# Designing a nanobody against an Acinetobacter hemerythrin-like domain-containing protein

Target sequence: MQQLQFQLGLAQLDFQTEQQNIHFDHGLVALVQKCVRHQRFDALAIEYLIYEIEEILERLQLDYQTQRNAQSNDEMLHILAQTFFEHATLIERQSLEHGFNEMIEHTEYYQNLFGEQAIIQLSYFVFIREMMHHLNIQHIQVLAQNTSSP

Starting nanobody, numbered sequentially along the chain: QVQLQESGGGLVQAGGSLRLSCTVSGRSLNSFVMGWFRQAAGKGREFVAAMRPLIDTTYHTDSVKGRFTISKDSAKNTMYLQMNSLKPEDTAVYYCAHGESYSGRYGELDVKNWGQGTQVTVSS

This is the structural model for those sequences.
């Protein structure tokens, strides 16, 4: 069982295992600009996102047969946990897939719910769901994030 | 109900060409990840090629890259596999398959339905 930590930022992507750190100089903004046309998170956008995310994950050169547990303190992961997973701190593989299926069946609802942040937030969901499959992730641990003051 | 019907297999000499067809009924092929797999006698089924028809992107396994081309005709709801420069080791039963449109790059674990298969035999 390999441990994986990740940060999926707007301008960069970072992945860490015991053996290596992998950094990409582009992030979710570049991905969205390439994949999402007309500010619409529809079936076409999802297909482009899945394809491009798979290309990114192939570049990690991580063995897909190895079982992994992943963790992150990403704010967008906390938002997913709140919205789809009853504030869980551990998101199991089956729960993530069910939440993803709920999201893709109701994209207009979730796009309205998240407002201006919707396209980035929903693209983040596509990313972690593709990570789960491509990297054989069994659980995602939602780590505590930095405290912010009002 | 979604059904897949392959055609176009046969006997061909090494160096020759064949085009396989897979006609989809029940739903649009654009609703799926579509793929070709093959099974040689005494071996397991192996991935050959796939596409996401909605965004017109394709994948090919290394051993057929440059020789085989997957494509579609949306008006006929049909996927094709153009096989050029055929070798005896390409001899197999070829299967059409589909998975969900948001499935992974390889459809084997996500395959929802298989065709009956069509035999391709490449002689020396």
């Amino acid at each position: 069982m390999q441990q994986l930590q990740f940060q999926l930022g707007l301008a960069q992507l970072d992945f860490q295992t015991e053996q290596q750190n992998i950094h990409f100089d582009h992030g979710l903004v570049a991905l969205v600009q390439k994949c999402v046309r007309h500010q619409r998170f529809d079936a076409l956008a999802i297909e482009y996102l899945i394809y491009e995310i798979e290309e990114i994950l192939e570049r990690l050169q991580l063995d897909y047969q190895t079982q992994r547990n992943a963790q992150s303190n990403d704010e967008m992961l906390h938002i997913l946990a709140q919205t789809f997973f009853e504030h869980a701190t551990l998101i199991e593989r089956q729960s993530l897939e069910h939440g993803f299926n709920e999201m893709i069946e109701h994209t207009e609802y979730y796009q309205n719910l998240f407002g201006e942040q919707a396209i980035i937030q929903l693209s983040y969901f596509v990313f972690i769901r593709e990570m789960m499959h491509h990297l054989n992730i069994q659980h995602i641990q939602v780590l505590a994030q930095n405290t912010s003051s009002p | 109900q979604v059904q897949l019907q392959e055609s176009g297999g046969g006997l061909v000499q090494a160096g020759g060409s064949l085009r396989l067809s897979c006609t989809v009924s029940g739903r649009s092929l654009n609703s799926f990840v579509m793929g070709w797999f093959r099974q040689a006698a005494g071996k397991g089924r192996e991935f050959v090629a796939a596409m996401r028809p909605l965004i017109d992107t394709t994948y090919h396994t290394d051993s057929v890259k440059g020789r085989f081309t997957i494509s579609k005709d949306s008006a006929k709801n049909t996927m094709y596999l153009q096989m050029n420069s055929l070798k005896p080791e390409d001899t197999a039963v070829y299967y059409c398959a589909h998975g969900e449109s948001y499935s992974g790059r390889y459809g084997e674990l996500d395959v929802k339905n298989w065709g009956q298969g069509t035999q391709v035999t490449v002689s020396s």

Every structure and outcome here comes from computation, with no binding measured.

## 1. What happens with leucine 54 to phenylalanine and isoleucine 55 to leucine in the binder?

Prediction: Computed binding goes down sharply from the starting design, which remains the baseline. In the binder's CDR2 loop, Ile55 rests against target Glu47 and Tyr48, while Leu54 grazes the same helix. The new shapes may fit poorly, but the variant has no reliable placement to inspect.

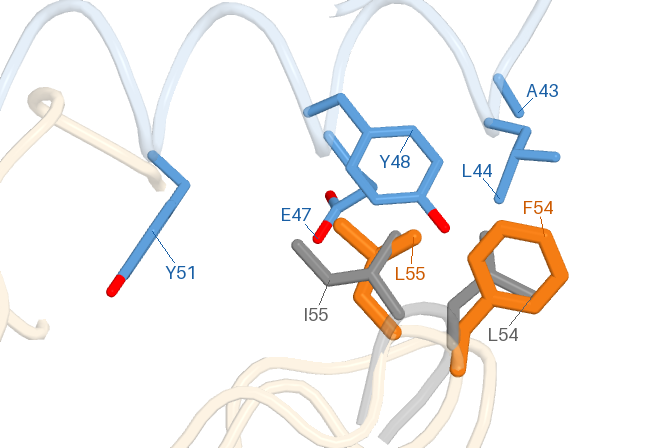
Binder Phe54 and Leu55 overlaid on the baseline pose near target Glu47 and Tyr48, with old side chains gray, new ones orange and target residues blue. Each close-up shows one of several predicted models, with close polar atoms joined by dashes; some don't hold up in repeat predictions, and the text doesn't count them.

## 2. What about arginine 52 to glutamine and serine 103 to isoleucine?

Prediction: Computed binding falls far below the baseline. Binder Arg52 forms salt bridges with target Glu47 and Glu54, which neutral glutamine cannot reproduce. That could explain the uncertain pose, though enlarging binder Ser103 beside target Ile50 and Glu54 may contribute.

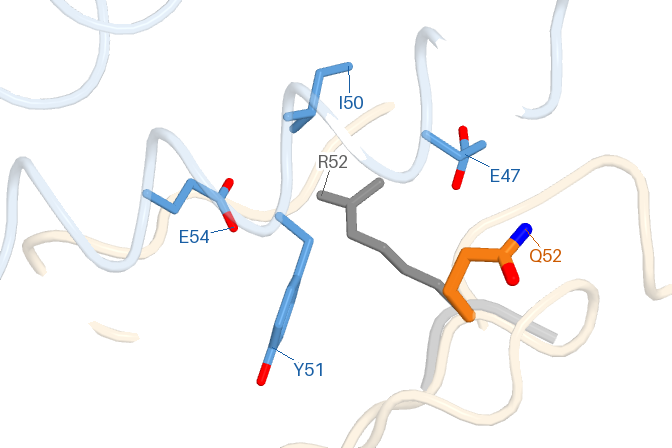
Binder Gln52 overlaid near target Glu47, Ile50 and Glu54.

## 3. What follows from serine 28 to aspartate, leucine 54 to glutamate, tyrosine 102 to phenylalanine and valine 111 to glycine?

Prediction: Computed binding goes down steeply, and no convincing pose emerges. Binder Leu54 lies near target Glu47, which might repel an incoming glutamate. Binder Tyr102 also loses its hydroxyl, while Ser28 and Val111 have no stable contacts to lose.

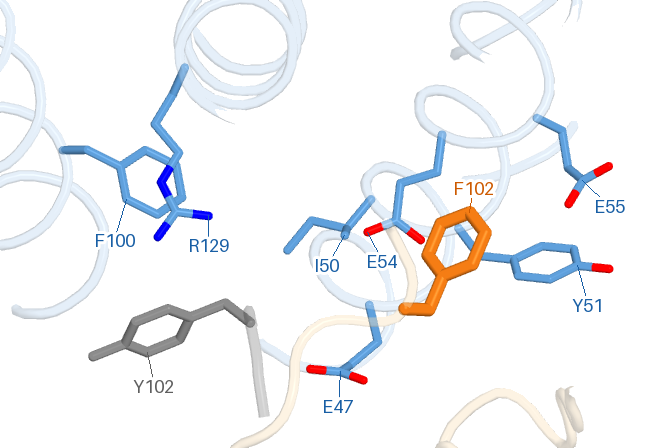
Binder Phe102 overlaid near target Ile50, Phe100 and Arg129.

## 4. How do isoleucine 55 to alanine and arginine 105 to serine fare?

Prediction: They send computed binding far down. Alanine offers less surface to target Glu47 and Tyr48, and serine cannot keep binder Arg105's salt bridge to target Glu55. Either loss could leave the nanobody without a clear placement.

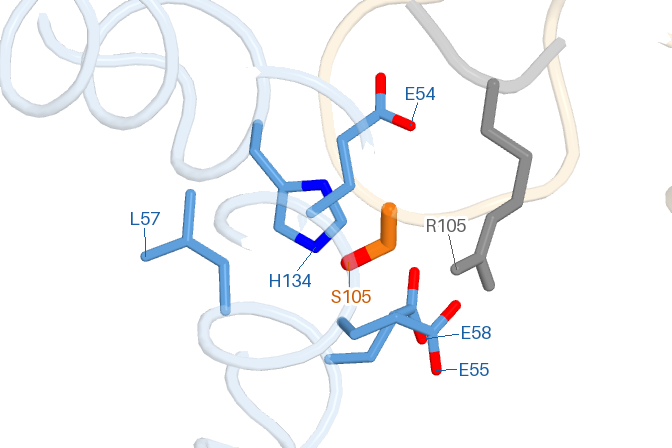
Binder Ser105 overlaid near target Glu54, Glu55 and Glu58.

## 5. What do serine 101 to phenylalanine and tyrosine 102 to phenylalanine do?

Prediction: Computed binding drops heavily, with the pose unresolved. In the baseline's CDR3 loop, Ser101 skims target Glu47, and Tyr102 sits against target Phe100 and Ile104. A bulky nonpolar ring may suit that glutamate poorly, or the tyrosine hydroxyl may matter.

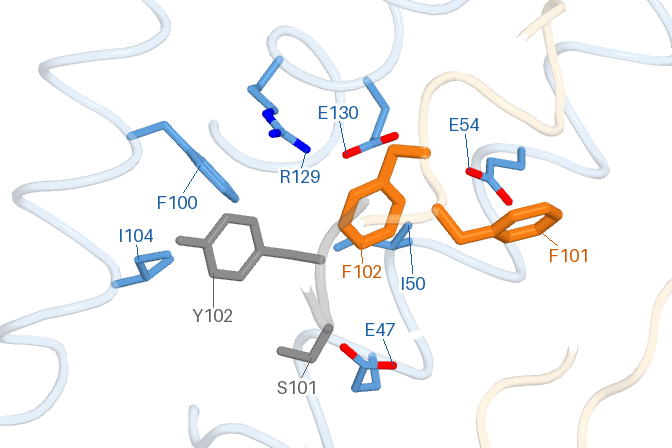
Binder Phe101 and Phe102 overlaid near target Glu47, Phe100 and Ile104.

## 6. What comes of threonine 57 to phenylalanine and arginine 105 to asparagine?

Prediction: Computed binding goes down a long way. Binder Thr57 already touches target Tyr51, so a ring might crowd it, and asparagine lacks the charge that pairs with target Glu55. No dependable pose distinguishes these explanations.

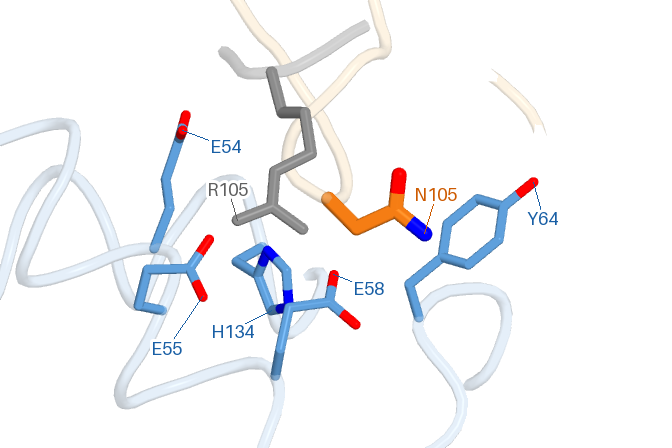
Binder Asn105 overlaid near target Glu54, Glu55 and Glu58.

## 7. How about serine 101 to tyrosine and tyrosine 102 to phenylalanine?

Prediction: Again computed binding falls sharply, without a trustworthy pose. Compared with design 5, a hydroxyl on the ring at binder position 101 brings no rescue. Aromatic bulk near target Glu47 and the shared binder Phe102 both remain suspects.

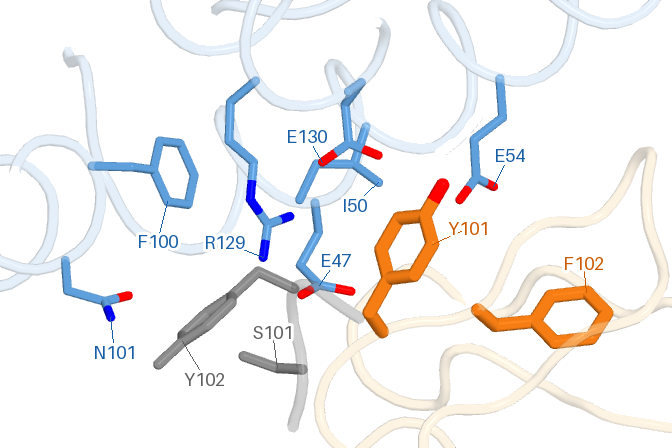
Binder Tyr101 and Phe102 overlaid near target Glu47, Phe100 and Arg129.

## 8. What happens with tyrosine 59 to leucine and tyrosine 102 to threonine?

Prediction: Computed binding goes far down, and placement becomes uncertain. Binder Tyr59 leans on target Tyr51, and binder Tyr102 on target Phe100 and Ile104. Smaller side chains probably cover these hydrophobic surfaces less well.

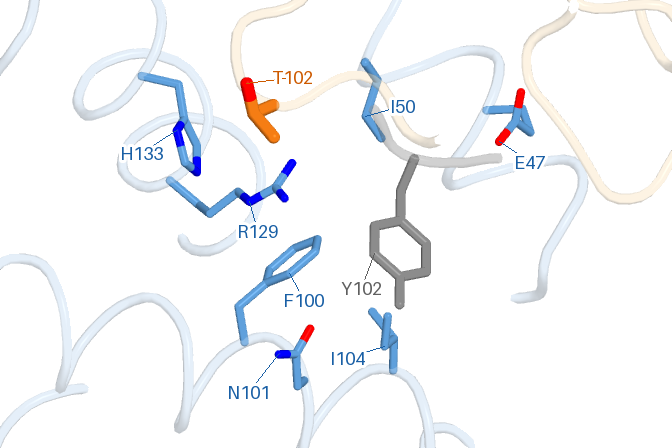
Binder Thr102 overlaid near target Phe100, Ile104 and Arg129.

## 9. What about arginine 52 to serine, serine 101 to aspartate, glycine 104 to alanine and arginine 105 to lysine?

Prediction: Computed binding drops steeply, leaving no credible pose. Lysine stays positive, but the binder loses Arg52's salt bridges and adds an acid near target Glu47, a likely charge mismatch. Alanine may also restrict the loop beside target Glu54.

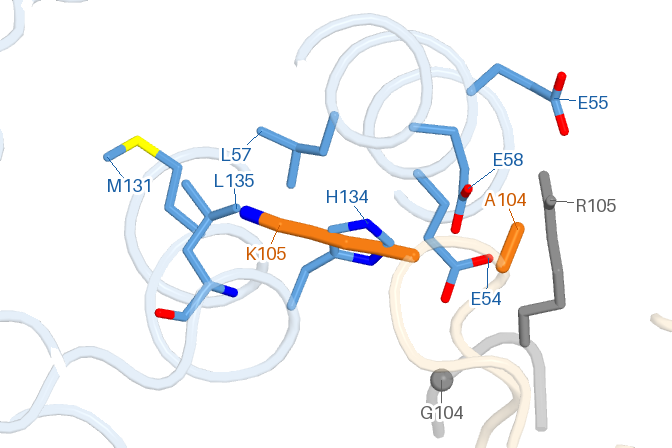
Binder Ala104 and Lys105 overlaid near target Glu54, Glu55 and Glu58.

## 10. How do arginine 52 to lysine, isoleucine 55 to valine, tyrosine 102 to asparagine and serine 103 to arginine fare?

Prediction: Computed binding goes down greatly. Extra positive charge near target Glu54 does not secure a pose. Lysine may not span target Glu47 and Glu54 as arginine does, and valine and asparagine both offer less packing surface.

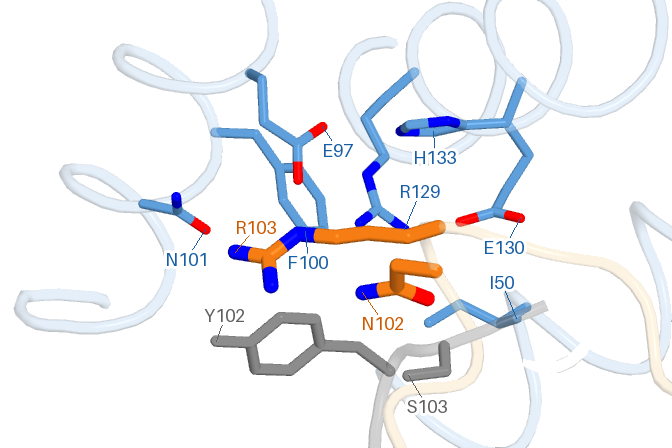
Binder Asn102 and Arg103 overlaid near target Ile50, Phe100 and Arg129.

## 11. What follows from tyrosine 102 to arginine and arginine 105 to glycine?

Prediction: Computed binding sinks far below the baseline, still the starting design. The binder gives up its ring against target Phe100 and its charge beside target Glu55. Either could account for the poorly defined pose.

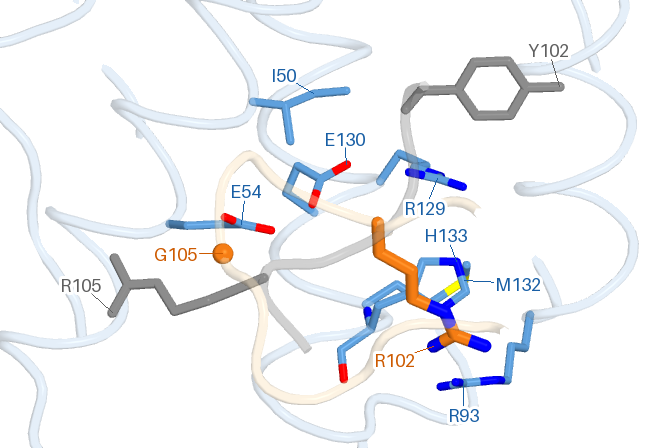
Binder Arg102 and Gly105 overlaid near target Glu54, Arg129 and Glu130.

## 12. What do threonine 57 to lysine, serine 101 to arginine, tyrosine 106 to arginine and leucine 109 to glycine do?

Prediction: Computed binding goes up sharply, and all four substitutions enter the baseline. Binder Arg101 turns a glancing contact with target Glu47 into packing and a salt bridge. Binder Arg106, replacing a tyrosine with no steady partner, pairs with target Glu58 and rests on target Tyr64.

Binder Lys57 keeps the contact with target Tyr51, while position 109 has no lasting contact before or after. Matching the target's acidic helix with positive charges plausibly drives the gain, though no substitution is tested alone.

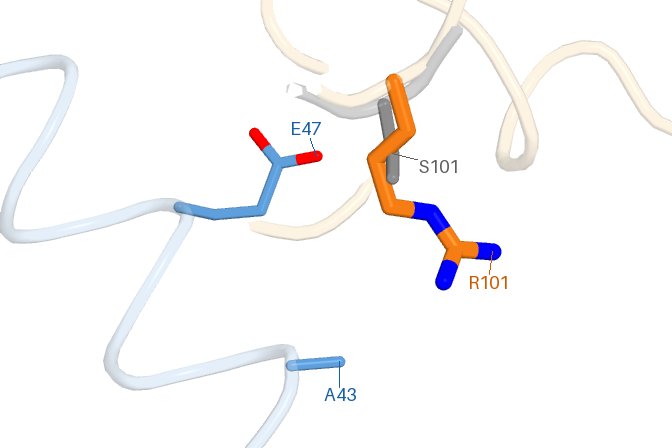
Binder serine 101 to arginine, with target Ala43 and Glu47.

## 13. What comes of serine 31 to proline and glycine 104 to leucine?

Prediction: Computed binding goes up by another large step, making this the baseline. Direct contacts explain little: binder Pro31 only brushes target Glu47, and Leu104 loses glycine's faint contact with target Glu54.

The pose shifts, however, perhaps because both substitutions restrict loop flexibility. Binder Ile55 now reaches target Tyr51, and binder Arg101 trades packing on target Glu47 for Ile104. Binder Tyr102 leaves target Ile46 and Glu47 and gains a hydrogen bond to target Glu97.

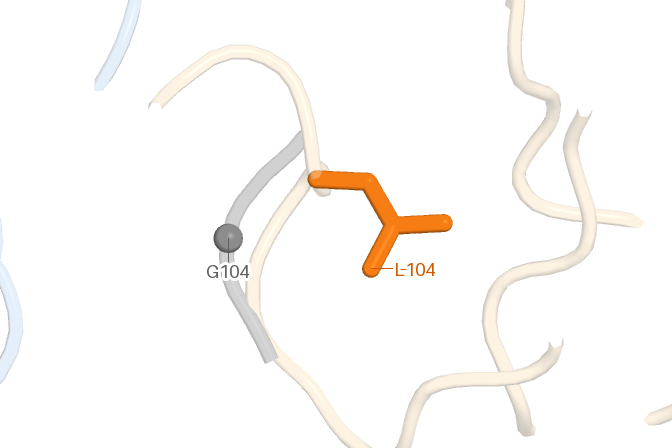
Binder glycine 104 to leucine, with the old binder overlaid on the new pose and no target residue close enough to draw.

## 14. How about tyrosine 102 to tryptophan and arginine 106 to lysine?

Prediction: Against the updated baseline, computed binding goes down heavily. Binder Trp102 still touches target Arg129 and His133 but lacks tyrosine's hydrogen bonds to target Glu97 and Arg129. Binder Lys106 pairs with target Glu58, giving up arginine's hydrogen bonds to target Tyr64 and His133. Binder Arg105 also loses its salt bridge to target Glu54. Keeping a ring and a charge seems insufficient without the same hydrogen bonding.

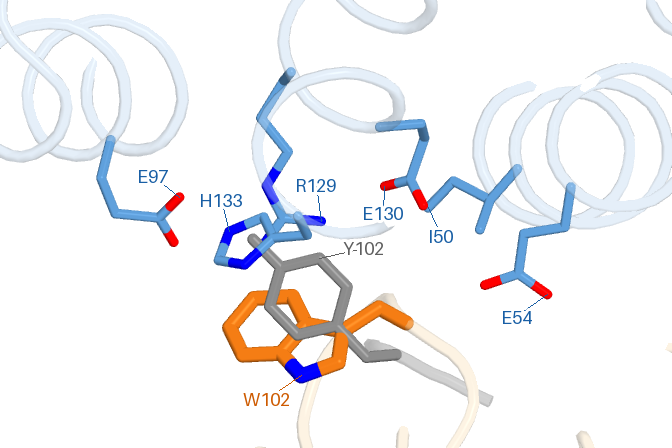
Binder tyrosine 102 to tryptophan, with target Glu97, Arg129 and His133.

## 15. What happens with leucine 54 to glycine, lysine 57 to arginine, arginine 101 to serine and tyrosine 102 to histidine?

Prediction: Computed binding falls steeply. Binder Gly54 loses leucine's packing against target Ala43, Leu44 and Glu47, and binder His102 retains only target His133. Binder Ser101 hydrogen bonds to target Arg129, removing a close pair of positive charges, but no longer covers target Ile50 and Ile104. Binder Arg57 still meets target Tyr51. The lost contacts probably outweigh the electrostatic relief.

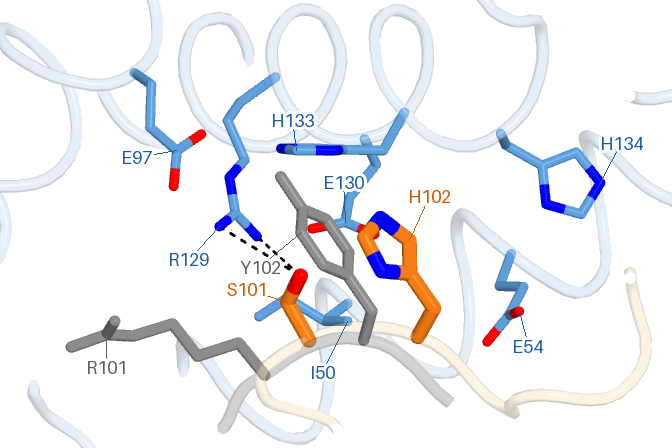
Substituted binder residues Ser101 and His102, with target Glu97, Arg129 and His133.

## 16. What do arginine 105 to tyrosine and arginine 106 to aspartate do?

Prediction: They push computed binding far down, with no reliable placement. Binder Arg105 forms salt bridges with target Glu54 and Glu55, while binder Arg106 hydrogen bonds to the target backbone at Tyr64 and His133. Neutral tyrosine and short, acidic aspartate seem ill suited to those roles.

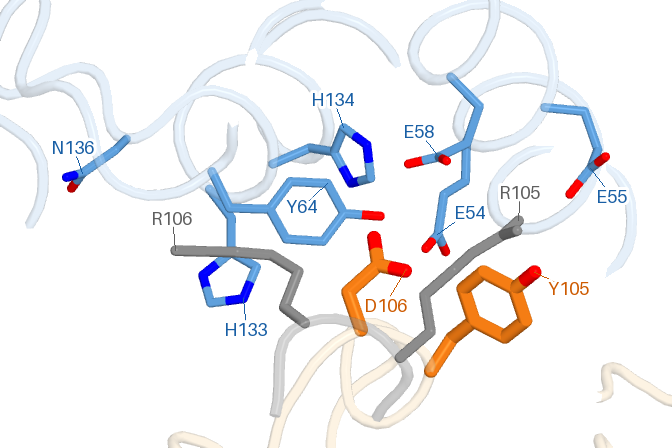
Binder Tyr105 and Asp106 overlaid near target Glu54, Glu55, Tyr64 and His133.

## 17. What about arginine 52 to lysine, lysine 57 to isoleucine, arginine 101 to leucine and arginine 106 to valine?

Prediction: Computed binding goes down sharply, and the pose is uncertain. Leucine might suit target Ile50 and Ile104, and isoleucine target Tyr51. However, valine's side chain cannot hydrogen bond to target His133, and lysine may alter the salt bridge to target Glu47.

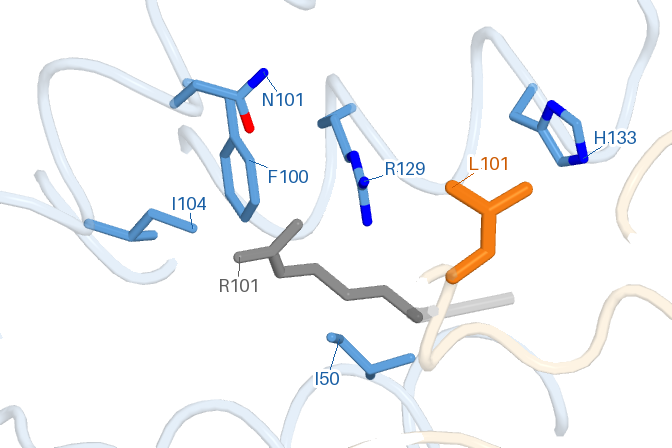
Binder Leu101 overlaid near target Ile50, Ile104 and Arg129.

## 18. How do lysine 57 to threonine and aspartate 110 to glutamate fare?

Prediction: Computed binding drops a long way, without a convincing pose. Binder Asp110 hydrogen bonds to target His133, and a longer acid may misalign that bond. Threonine contacts target Tyr51 in the starting design, but lysine's reach or charge could matter here.

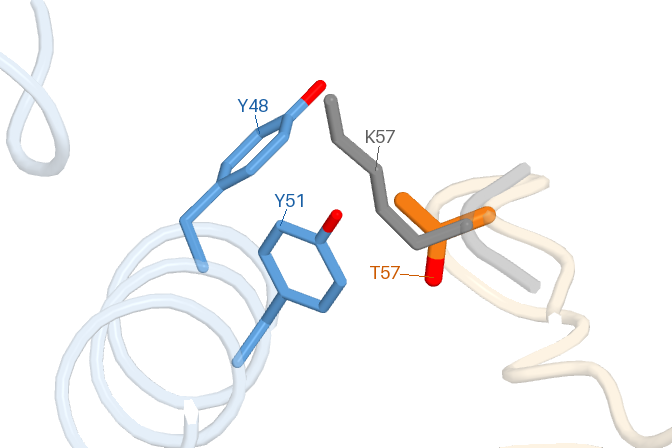
Binder lysine 57 to threonine, with target Tyr48 and Tyr51.

## What does this target want from a binder?

Design 13 is the overall best, with predicted binding far above the start. It carries Pro31, Lys57, Arg101, Leu104, Arg106 and Gly109.

Final sequence: QVQLQESGGGLVQAGGSLRLSCTVSGRSLNPFVMGWFRQAAGKGREFVAAMRPLIDKTYHTDSVKGRFTISKDSAKNTMYLQMNSLKPEDTAVYYCAHGERYSLRRGEGDVKNWGQGTQVTVSS

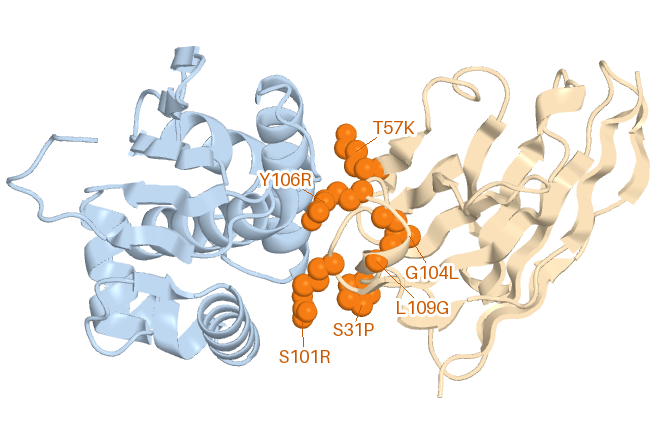
The final complex, with the target pale blue, the binder pale orange and side chains changed from the start as orange spheres.

The predictions favor arginines at binder positions 52 and 105, facing target Glu47, Glu54 and Glu55, with a small polar Ser103 alongside. They also favor packing along the target helix from Ala43 to Tyr51, supplied by the binder's aliphatic Leu54 and Ile55, long Lys57 and aromatic Tyr59.

Elsewhere, the preferred binder uses a long Arg101 to cover target Ile50 and Ile104, Tyr102 to hydrogen bond with target Glu97 and Arg129, and Arg106 and Asp110 to engage target His133. Binder Pro31 and Leu104 may help through loop shape.

The predictions argue against adding acids near the target's glutamates, shrinking packing residues, or assuming that similar side chains are interchangeable. Every design replacing binder Arg52, Tyr102 or Arg105 fares much worse, but all combine substitutions, so each individual preference remains an inference.